The target is a DUF2188 domain-containing protein from Rhodanobacter.

Target sequence: MEIFYIPLNADAKHGWTIPIPRDGEKQFATRLEALAFARKLAQEESSIKRENNYLCVEGGDRRWRLFTADLMPVAE

Starting minibinder: GKKLSIPVSVLSPEEPIQVYFDENGINIDLPDEDKKGKSRIRTIKTKSVKEAEKVVKDFLKKKGKELPKKLAEAFEKYKKLQ

Predicted complex (target, then binder):
């Protein structure tokens, strides 16, 4: 099970960093690009493995919310 | 306190929009840029479904996009809980 974290704000030096399972990481200048890439990875991992993979997205209220790879919310 | 949360993200090609509902109303996270062109999030808060729909529709209209079905359904669900 992989969880990809999308924080509200970029790191000043590195932007948004998305780890690649078994293969390092990739950095993005925009949250949209990071989200799109993380979604793609979550979908690919679900195809490779039988387990669910998620995105965890920080909202403007600083709360982290869990989503499926199809961006469907997981119940609180 | 008790919360109702219906997080919604709008997918590419437009910026993802997250809407969430809580005891204080409707919260809309919209993408924004600072003076250096860096991406950031601006949050608009309102208790009015009509205002919230207008905010999202106006933002998406600038991008040439329509209000997504998932978001429209979330707004309707919230109206029913009022």
């Amino acid at each position: 099970m992989e969880i990809f974290y999308i924080p509200l704000n970029a790191d000043a030096k590195h932007g948004w960093t998305i780890p690649i399972p078994r293969d390092g990481e990739k950095q993005f200048a925009t949250r949209l690009e990071a989200l799109a890439f993380a979604r793609k990875l979550a979908q690919e991992e679900s195809s490779i493995k039988r387990e669910n993979n998620y995105l965890c997205v920080e909202g403007g209220d600083r709360r982290w919310r869990l989503f499926t790879a199809d961006l469907m919310p997981v119940a609180e | 306190g008790k919360k109702l949360s219906i997080p919604v993200s709008v997918l590419s090609p437009e910026e993802p929009i997250q809407v969430y509902f809580d005891e204080n109303g409707i919260n809309i996270d919209l993408p924004d840029e600072d003076k250096k062109g860096k991406s950031r999030i601006r949050t608009i808060k309102t208790k009015s479904v009509k205002e919230a729909e207008k905010v999202v529709k106006d933002f998406l209209k600038k991008k040439g996009k329509e209000l997504p079905k998932k978001l429209a359904e979330a707004f309707e669900k919230y109206k029913k809980l009022q």

All structures and binding outcomes here are computer predictions, not measurements.

What happens with asparagine in place of the binder's Ser5, phenylalanine in place of Glu15 and serine in place of Gln18? In the loops, Ser5 has no steady contact and Glu15 grazes target Leu32; strand 2's Gln18 brushes several target residues, including Arg31. Predicted binding is sharply reduced, so the starting design remains the reference, the best so far. No reliable pose emerges to explain why.

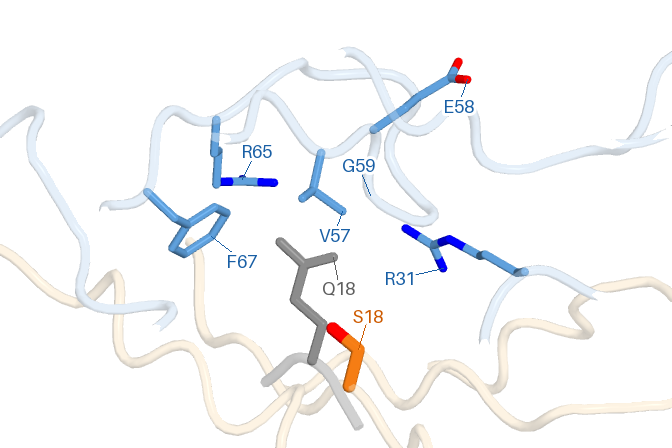
Serine (orange) in place of binder Gln18 (gray), with target residues including Arg31, Arg65 and Phe67 in blue. These views use one predicted model apiece and draw its polar contacts as dashes; the discussion ignores those that don't recur across predictions.

What about valine in place of both Leu11 and Ile41, with leucine in place of Asp29? Leu11 (strand 1) rests on target Leu71, Ile41 (strand 4) on target Leu8 and Arg31, and Asp29 (strand 3) hydrogen-bonds to the target's Gly60 backbone. The modelled interaction gets much weaker. The binder has no dependable placement, perhaps because several footholds change together.

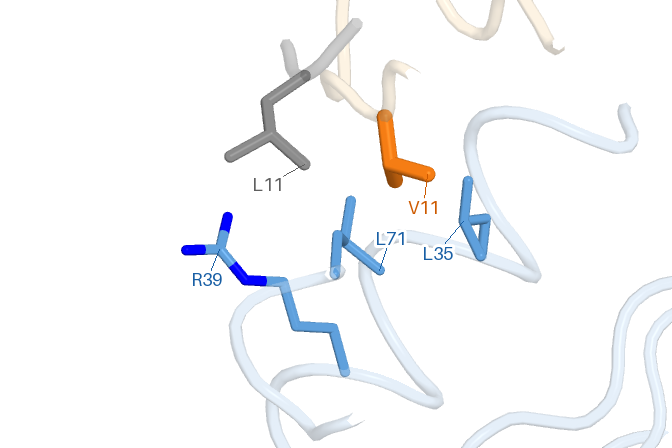
Valine in place of Leu11, overlaid on the reference pose, with target Leu35, Arg39 and Leu71.

How does the binder fare with isoleucine in place of Val8 and asparagine in place of Tyr20? Val8 (strand 1) lacks steady contacts; Tyr20 (strand 2) hydrogen-bonds to the target's Gly60 and Asp61 backbone and leans on its Arg65. Predicted binding is greatly improved, and this variant becomes the reference. Ile8 stays unengaged, but Asn20 and binder Ser9 hydrogen-bond to target Arg65, and Leu11 reaches target Val57. The smaller asparagine may let the sheet settle closer.

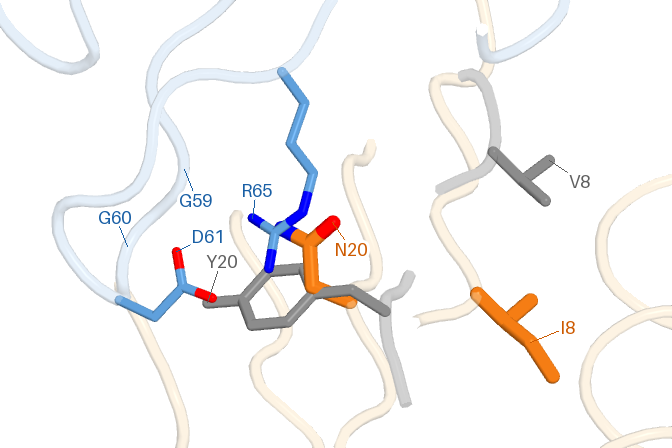
Asparagine in place of Tyr20 and isoleucine in place of Val8, with target Gly60, Asp61 and Arg65.

What comes of glycine in place of Pro13, aspartate in place of Pro16 and valine in place of Thr46? Loop residue Pro13 touches target Leu71, Pro16 (strand 2) touches target Leu32 and Leu35, and Thr46 (strand 4) has no steady partner. The modelled interaction gets stronger, and all three replacements carry forward. Asp16 keeps both leucine contacts and adds a salt bridge to target Arg31, the likeliest source of the gain.

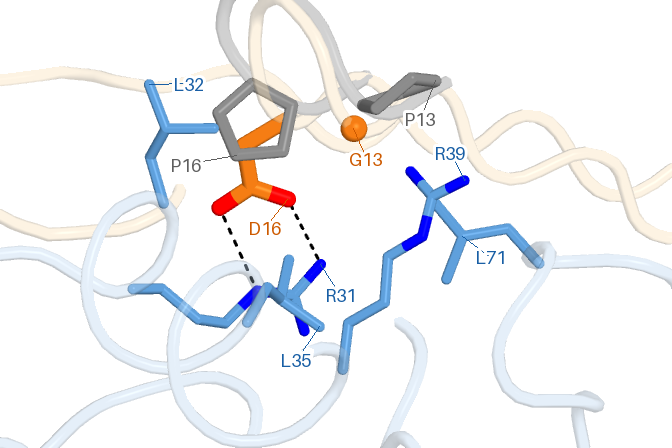
Aspartate in place of Pro16 and glycine in place of Pro13, with target Arg31, Leu32, Leu35 and Leu71.

And phenylalanine in place of Leu11, glutamate in place of Asp16 and asparagine in place of Asp22? Leu11 now sits on the target's hydrophobic patch of Leu35, Val57, Phe67 and Leu71, Asp16 holds the salt bridge, and Asp22 (strand 2) lies near the like-charged target Asp61. Predicted binding is greatly reduced. Phe11 leaves the patch and Glu16 forms no bridge, suggesting that size matters even when chemical character is kept.

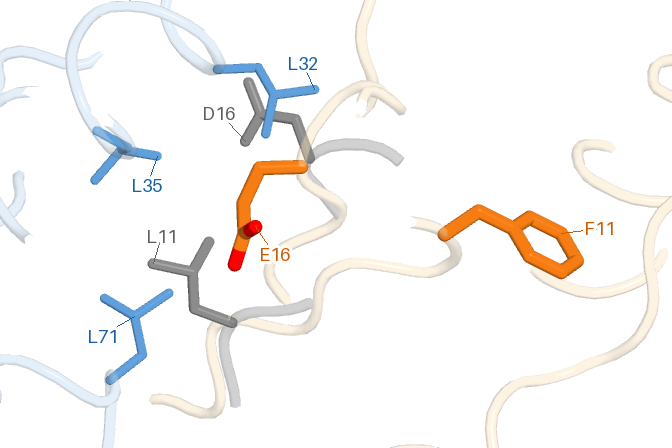
Phenylalanine in place of Leu11 and glutamate in place of Asp16, the reference overlaid on the new pose, with target Leu32, Leu35 and Leu71.

What does strand 3 make of tyrosine in place of Asn27 and asparagine in place of Asp29? Asn27 skims target Asp61, while Asp29 contacts target Leu8 and Gly60. The modelled interaction is far weaker. Tyr27 lies against target Asp61, Asn29 keeps the old contacts, and Asp16 slips off target Leu35. These modest differences don't explain the drop.

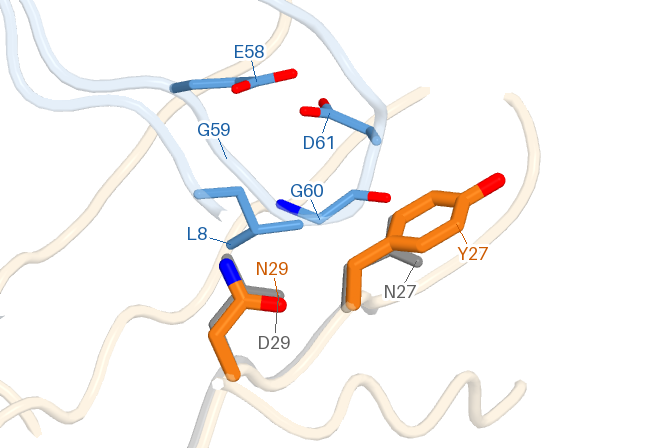
Asparagine in place of Asp29 and tyrosine in place of Asn27, with target Leu8, Gly60 and Asp61.

What if the binder has glutamate in place of Ser9, serine in place of Asp16 and proline in place of Asp29? These strand residues make polar bonds to target Arg65, Arg31 and Gly60, respectively. Predicted binding is steeply reduced, with no trustworthy pose. Serine cannot form a salt bridge and proline tends to disrupt strands, so either could contribute.

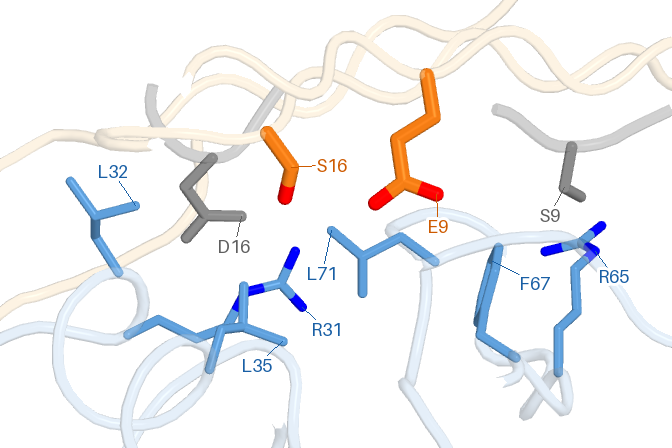
Serine in place of Asp16 and glutamate in place of Ser9, overlaid on the reference pose, with target Arg31 and Arg65.

How about methionine in place of Asp16 and aspartate in place of Ser39? Asp16 pairs with target Arg31; Ser39 (strand 4) touches target Thr30. The result is a much weaker modelled interaction. Asp39 gains contacts with the target's Trp16 and Arg31 backbone, and Met16 preserves the packing. Losing the salt bridge, along with hydrogen bonds from binder Gln18, Asn20 and Lys38, probably outweighs that.

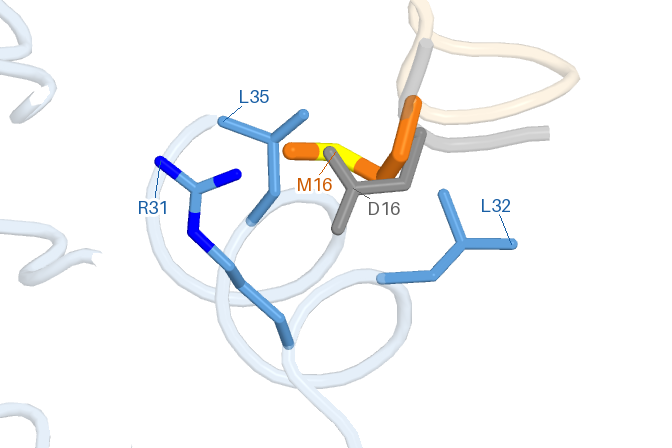
Methionine in place of Asp16, with target Arg31, Leu32 and Leu35.

What follows from lysine in place of Leu11, threonine in place of Asp16 and tyrosine in place of Ser39? The originals meet the target's hydrophobic patch, Arg31 and Thr30, respectively. Predicted binding is heavily reduced, and no convincing complex forms. Putting a charge into the greasy patch while removing the salt bridge is a plausible cause.

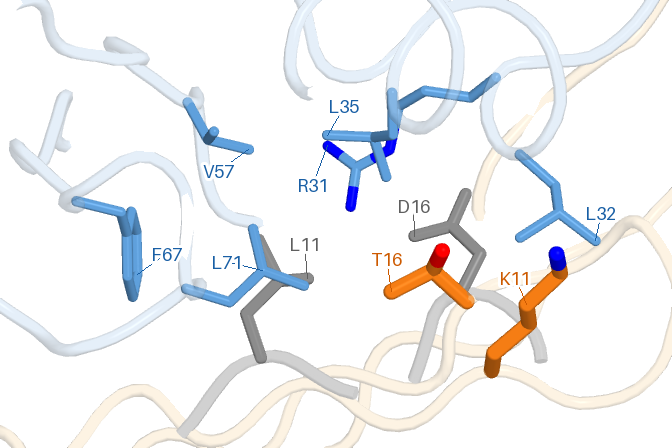
Threonine in place of Asp16 and lysine in place of Leu11, overlaid on the reference pose, with target Arg31, Leu35 and Phe67.

Does anything change with glutamine in place of Ser9, valine in place of Glu14 and tyrosine in place of Thr43? Ser9 hydrogen-bonds to target Arg65, loop residue Glu14 grazes target Leu32, and Thr43 (strand 4) touches target Gly60. The modelled interaction gets weaker. Gln9 and Tyr43 cover more of the target, but apparently cannot offset the hydrogen bonds lost at binder positions 9 and 18.

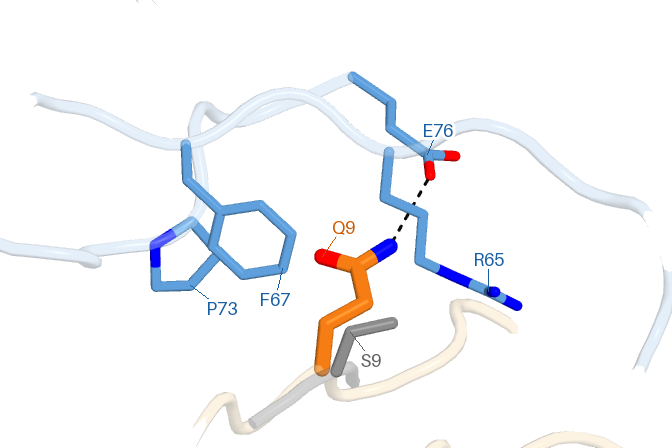
Glutamine in place of Ser9, with target Arg65, Phe67 and Pro73.

What of leucine in place of Asp16, methionine in place of Asn27 and threonine in place of Ser39? On the target, the old residues pair with Arg31, skim Asp61 and touch Thr30, respectively. Predicted binding is much reduced. Leu16 keeps the same neighbors, Met27 meets target Asp61 and Thr39 moves to target Trp16. The likely cost is the salt bridge, plus hydrogen bonds from binder Gln18 and Asn20.

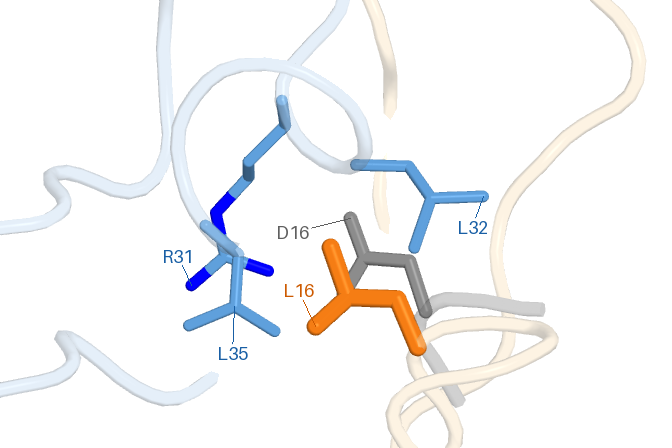
Leucine in place of Asp16, with target Arg31, Leu32 and Leu35.

How does tryptophan do in place of both Asp16 and Lys70? Asp16 supplies the salt bridge, and Lys70 (helix 2) hydrogen-bonds to the target's Leu71 backbone. The modelled interaction gets far weaker. The binder shifts: Trp70 has no steady contact, and Trp16 occupies much of the hydrophobic patch, seemingly displacing binder Leu11. A new salt bridge from Asp22 to target Arg65 does not compensate.

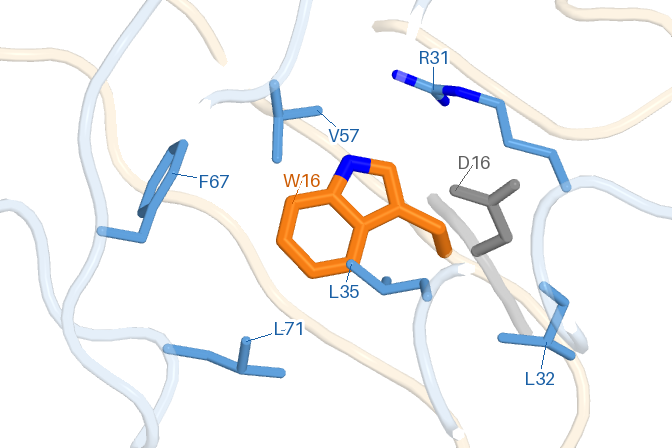
Tryptophan in place of Asp16, with target Arg31, Leu35, Val57 and Leu71.

Where do methionine in place of Asp16, threonine in place of Asn20 and leucine in place of Lys70 lead? The originals bond to target Arg31, Arg65 and Leu71, respectively. Predicted binding is sharply reduced. All three polar links vanish, as does binder Gln18's hydrogen bond, and the losses probably add up.

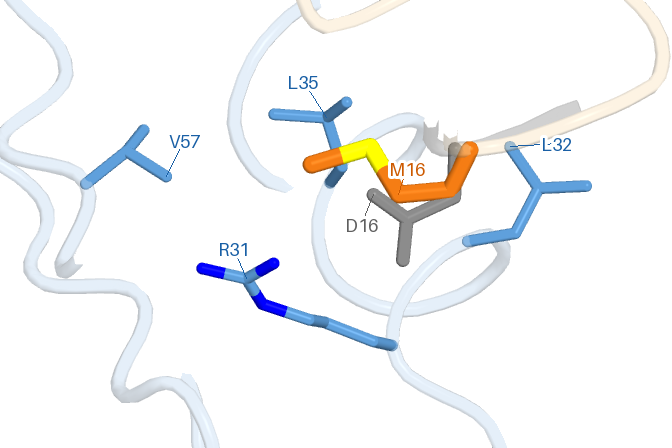
Methionine in place of Asp16, with target Arg31, Leu32, Leu35 and Val57.

What results from phenylalanine in place of Leu11, glycine in place of Asp16 and proline in place of Ile41? Leu11 covers the patch, Asp16 bridges to target Arg31, and Ile41's backbone hydrogen-bonds to target Asn9. The modelled interaction becomes much weaker. Phe11 keeps its patch contacts this time, so suspicion falls more on Gly16, which loses the bridge, and Pro41, which loses the backbone bond.

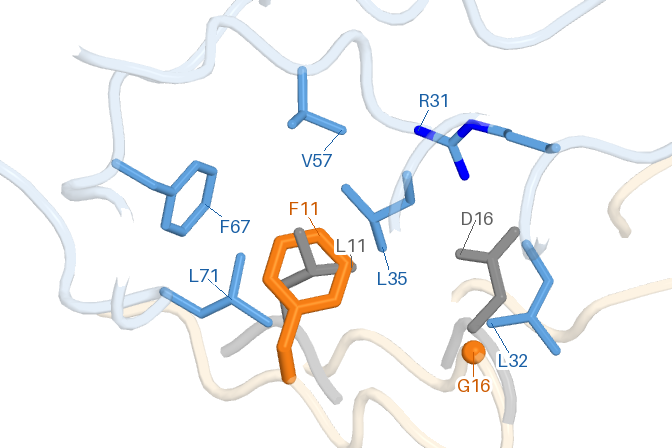
Phenylalanine in place of Leu11 and glycine in place of Asp16, with target Arg31, Leu35 and Phe67.

What about arginine in place of Ile6, asparagine in place of Asp22 and proline in place of Ser39? Loop residue Ile6 lacks steady contacts, Asp22 sits near target Asp61, and Ser39 touches target Thr30. Predicted binding is improved, making this the reference. Asn22 hydrogen-bonds to target Asp61 and Arg65, Pro39 rests on target Ala29 and Thr30, and Arg6 grazes target Glu76. Relieving charge repulsion probably helps, although Asn22 did not rescue the earlier variant with Phe11 and Glu16.

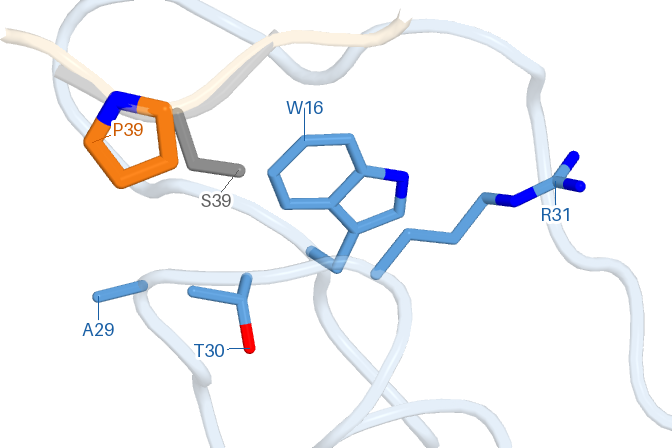
Proline in place of Ser39, with target Trp16, Ala29, Thr30 and Arg31.

How do tyrosine in place of Asn27, glutamate in place of Asp29 and arginine in place of Ile41 fare? Asn27 skims target Gly60 and Asp61, Asp29 bonds to target Gly60, and Ile41 lies against target Leu8 and Arg31. The modelled interaction gets much weaker. Tyr27 meets target Asp61 and Glu29 keeps its hydrogen bond, but Arg41 likely repels target Arg31, and Asn22 loses its bond to target Arg65.

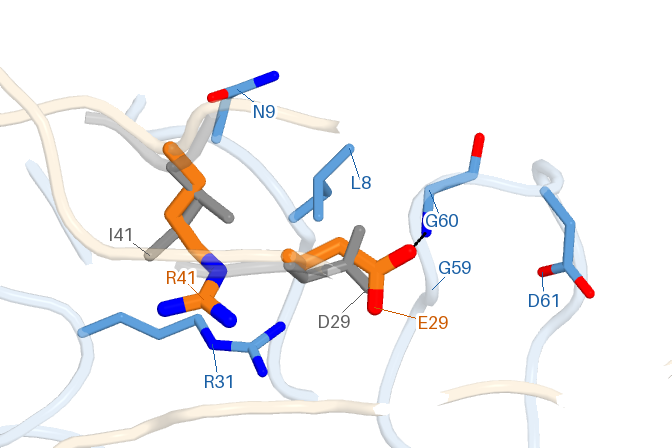
Glutamate in place of Asp29 and arginine in place of Ile41, with target Leu8, Arg31 and Gly60.

The best design overall carries Arg6, Ile8, Gly13, Asp16, Asn20, Asn22, Pro39 and Val46, and its predicted binding is greatly improved over the start.

Final sequence: GKKLSRPISVLSGEEDIQVNFNENGINIDLPDEDKKGKPRIRTIKVKSVKEAEKVVKDFLKKKGKELPKKLAEAFEKYKKLQ

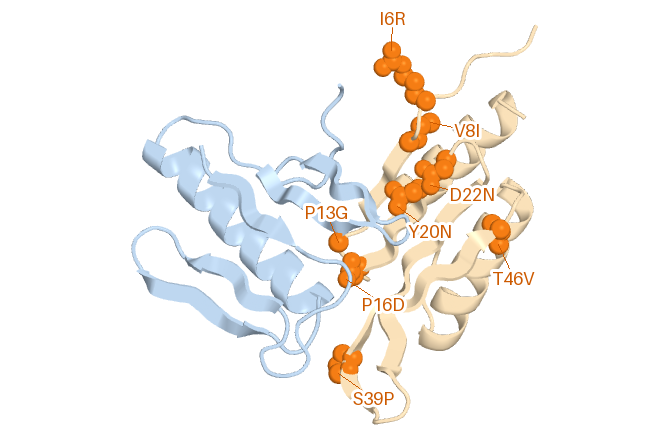
The final complex, with the target pale blue, the binder pale orange and side chains that differ from the start as orange spheres.

Because replacements always come in groups, each position's role is an inference. The predictions favor leucine at binder position 11, against the target's Leu35, Val57, Phe67 and Leu71. Around target Arg31, they favor a short acid at 16, a hydrogen-bonding glutamine at 18 and a nonpolar isoleucine at 41. Near target Asp61 and Arg65, compact, neutral polar side chains do best: the binder's Ser9, Asn20 and Asn22. Binder Asp29, Lys38 and Lys70 hold the target's backbone, while Pro39 and Thr43 add packing.

The predictions argue against giving up binder Asp16, resizing or charging Leu11, putting proline at 29 or 41, and setting like charges beside target Arg31 or Asp61. Above all, they disfavor gaining extra packing at the price of the salt bridge and hydrogen bonds.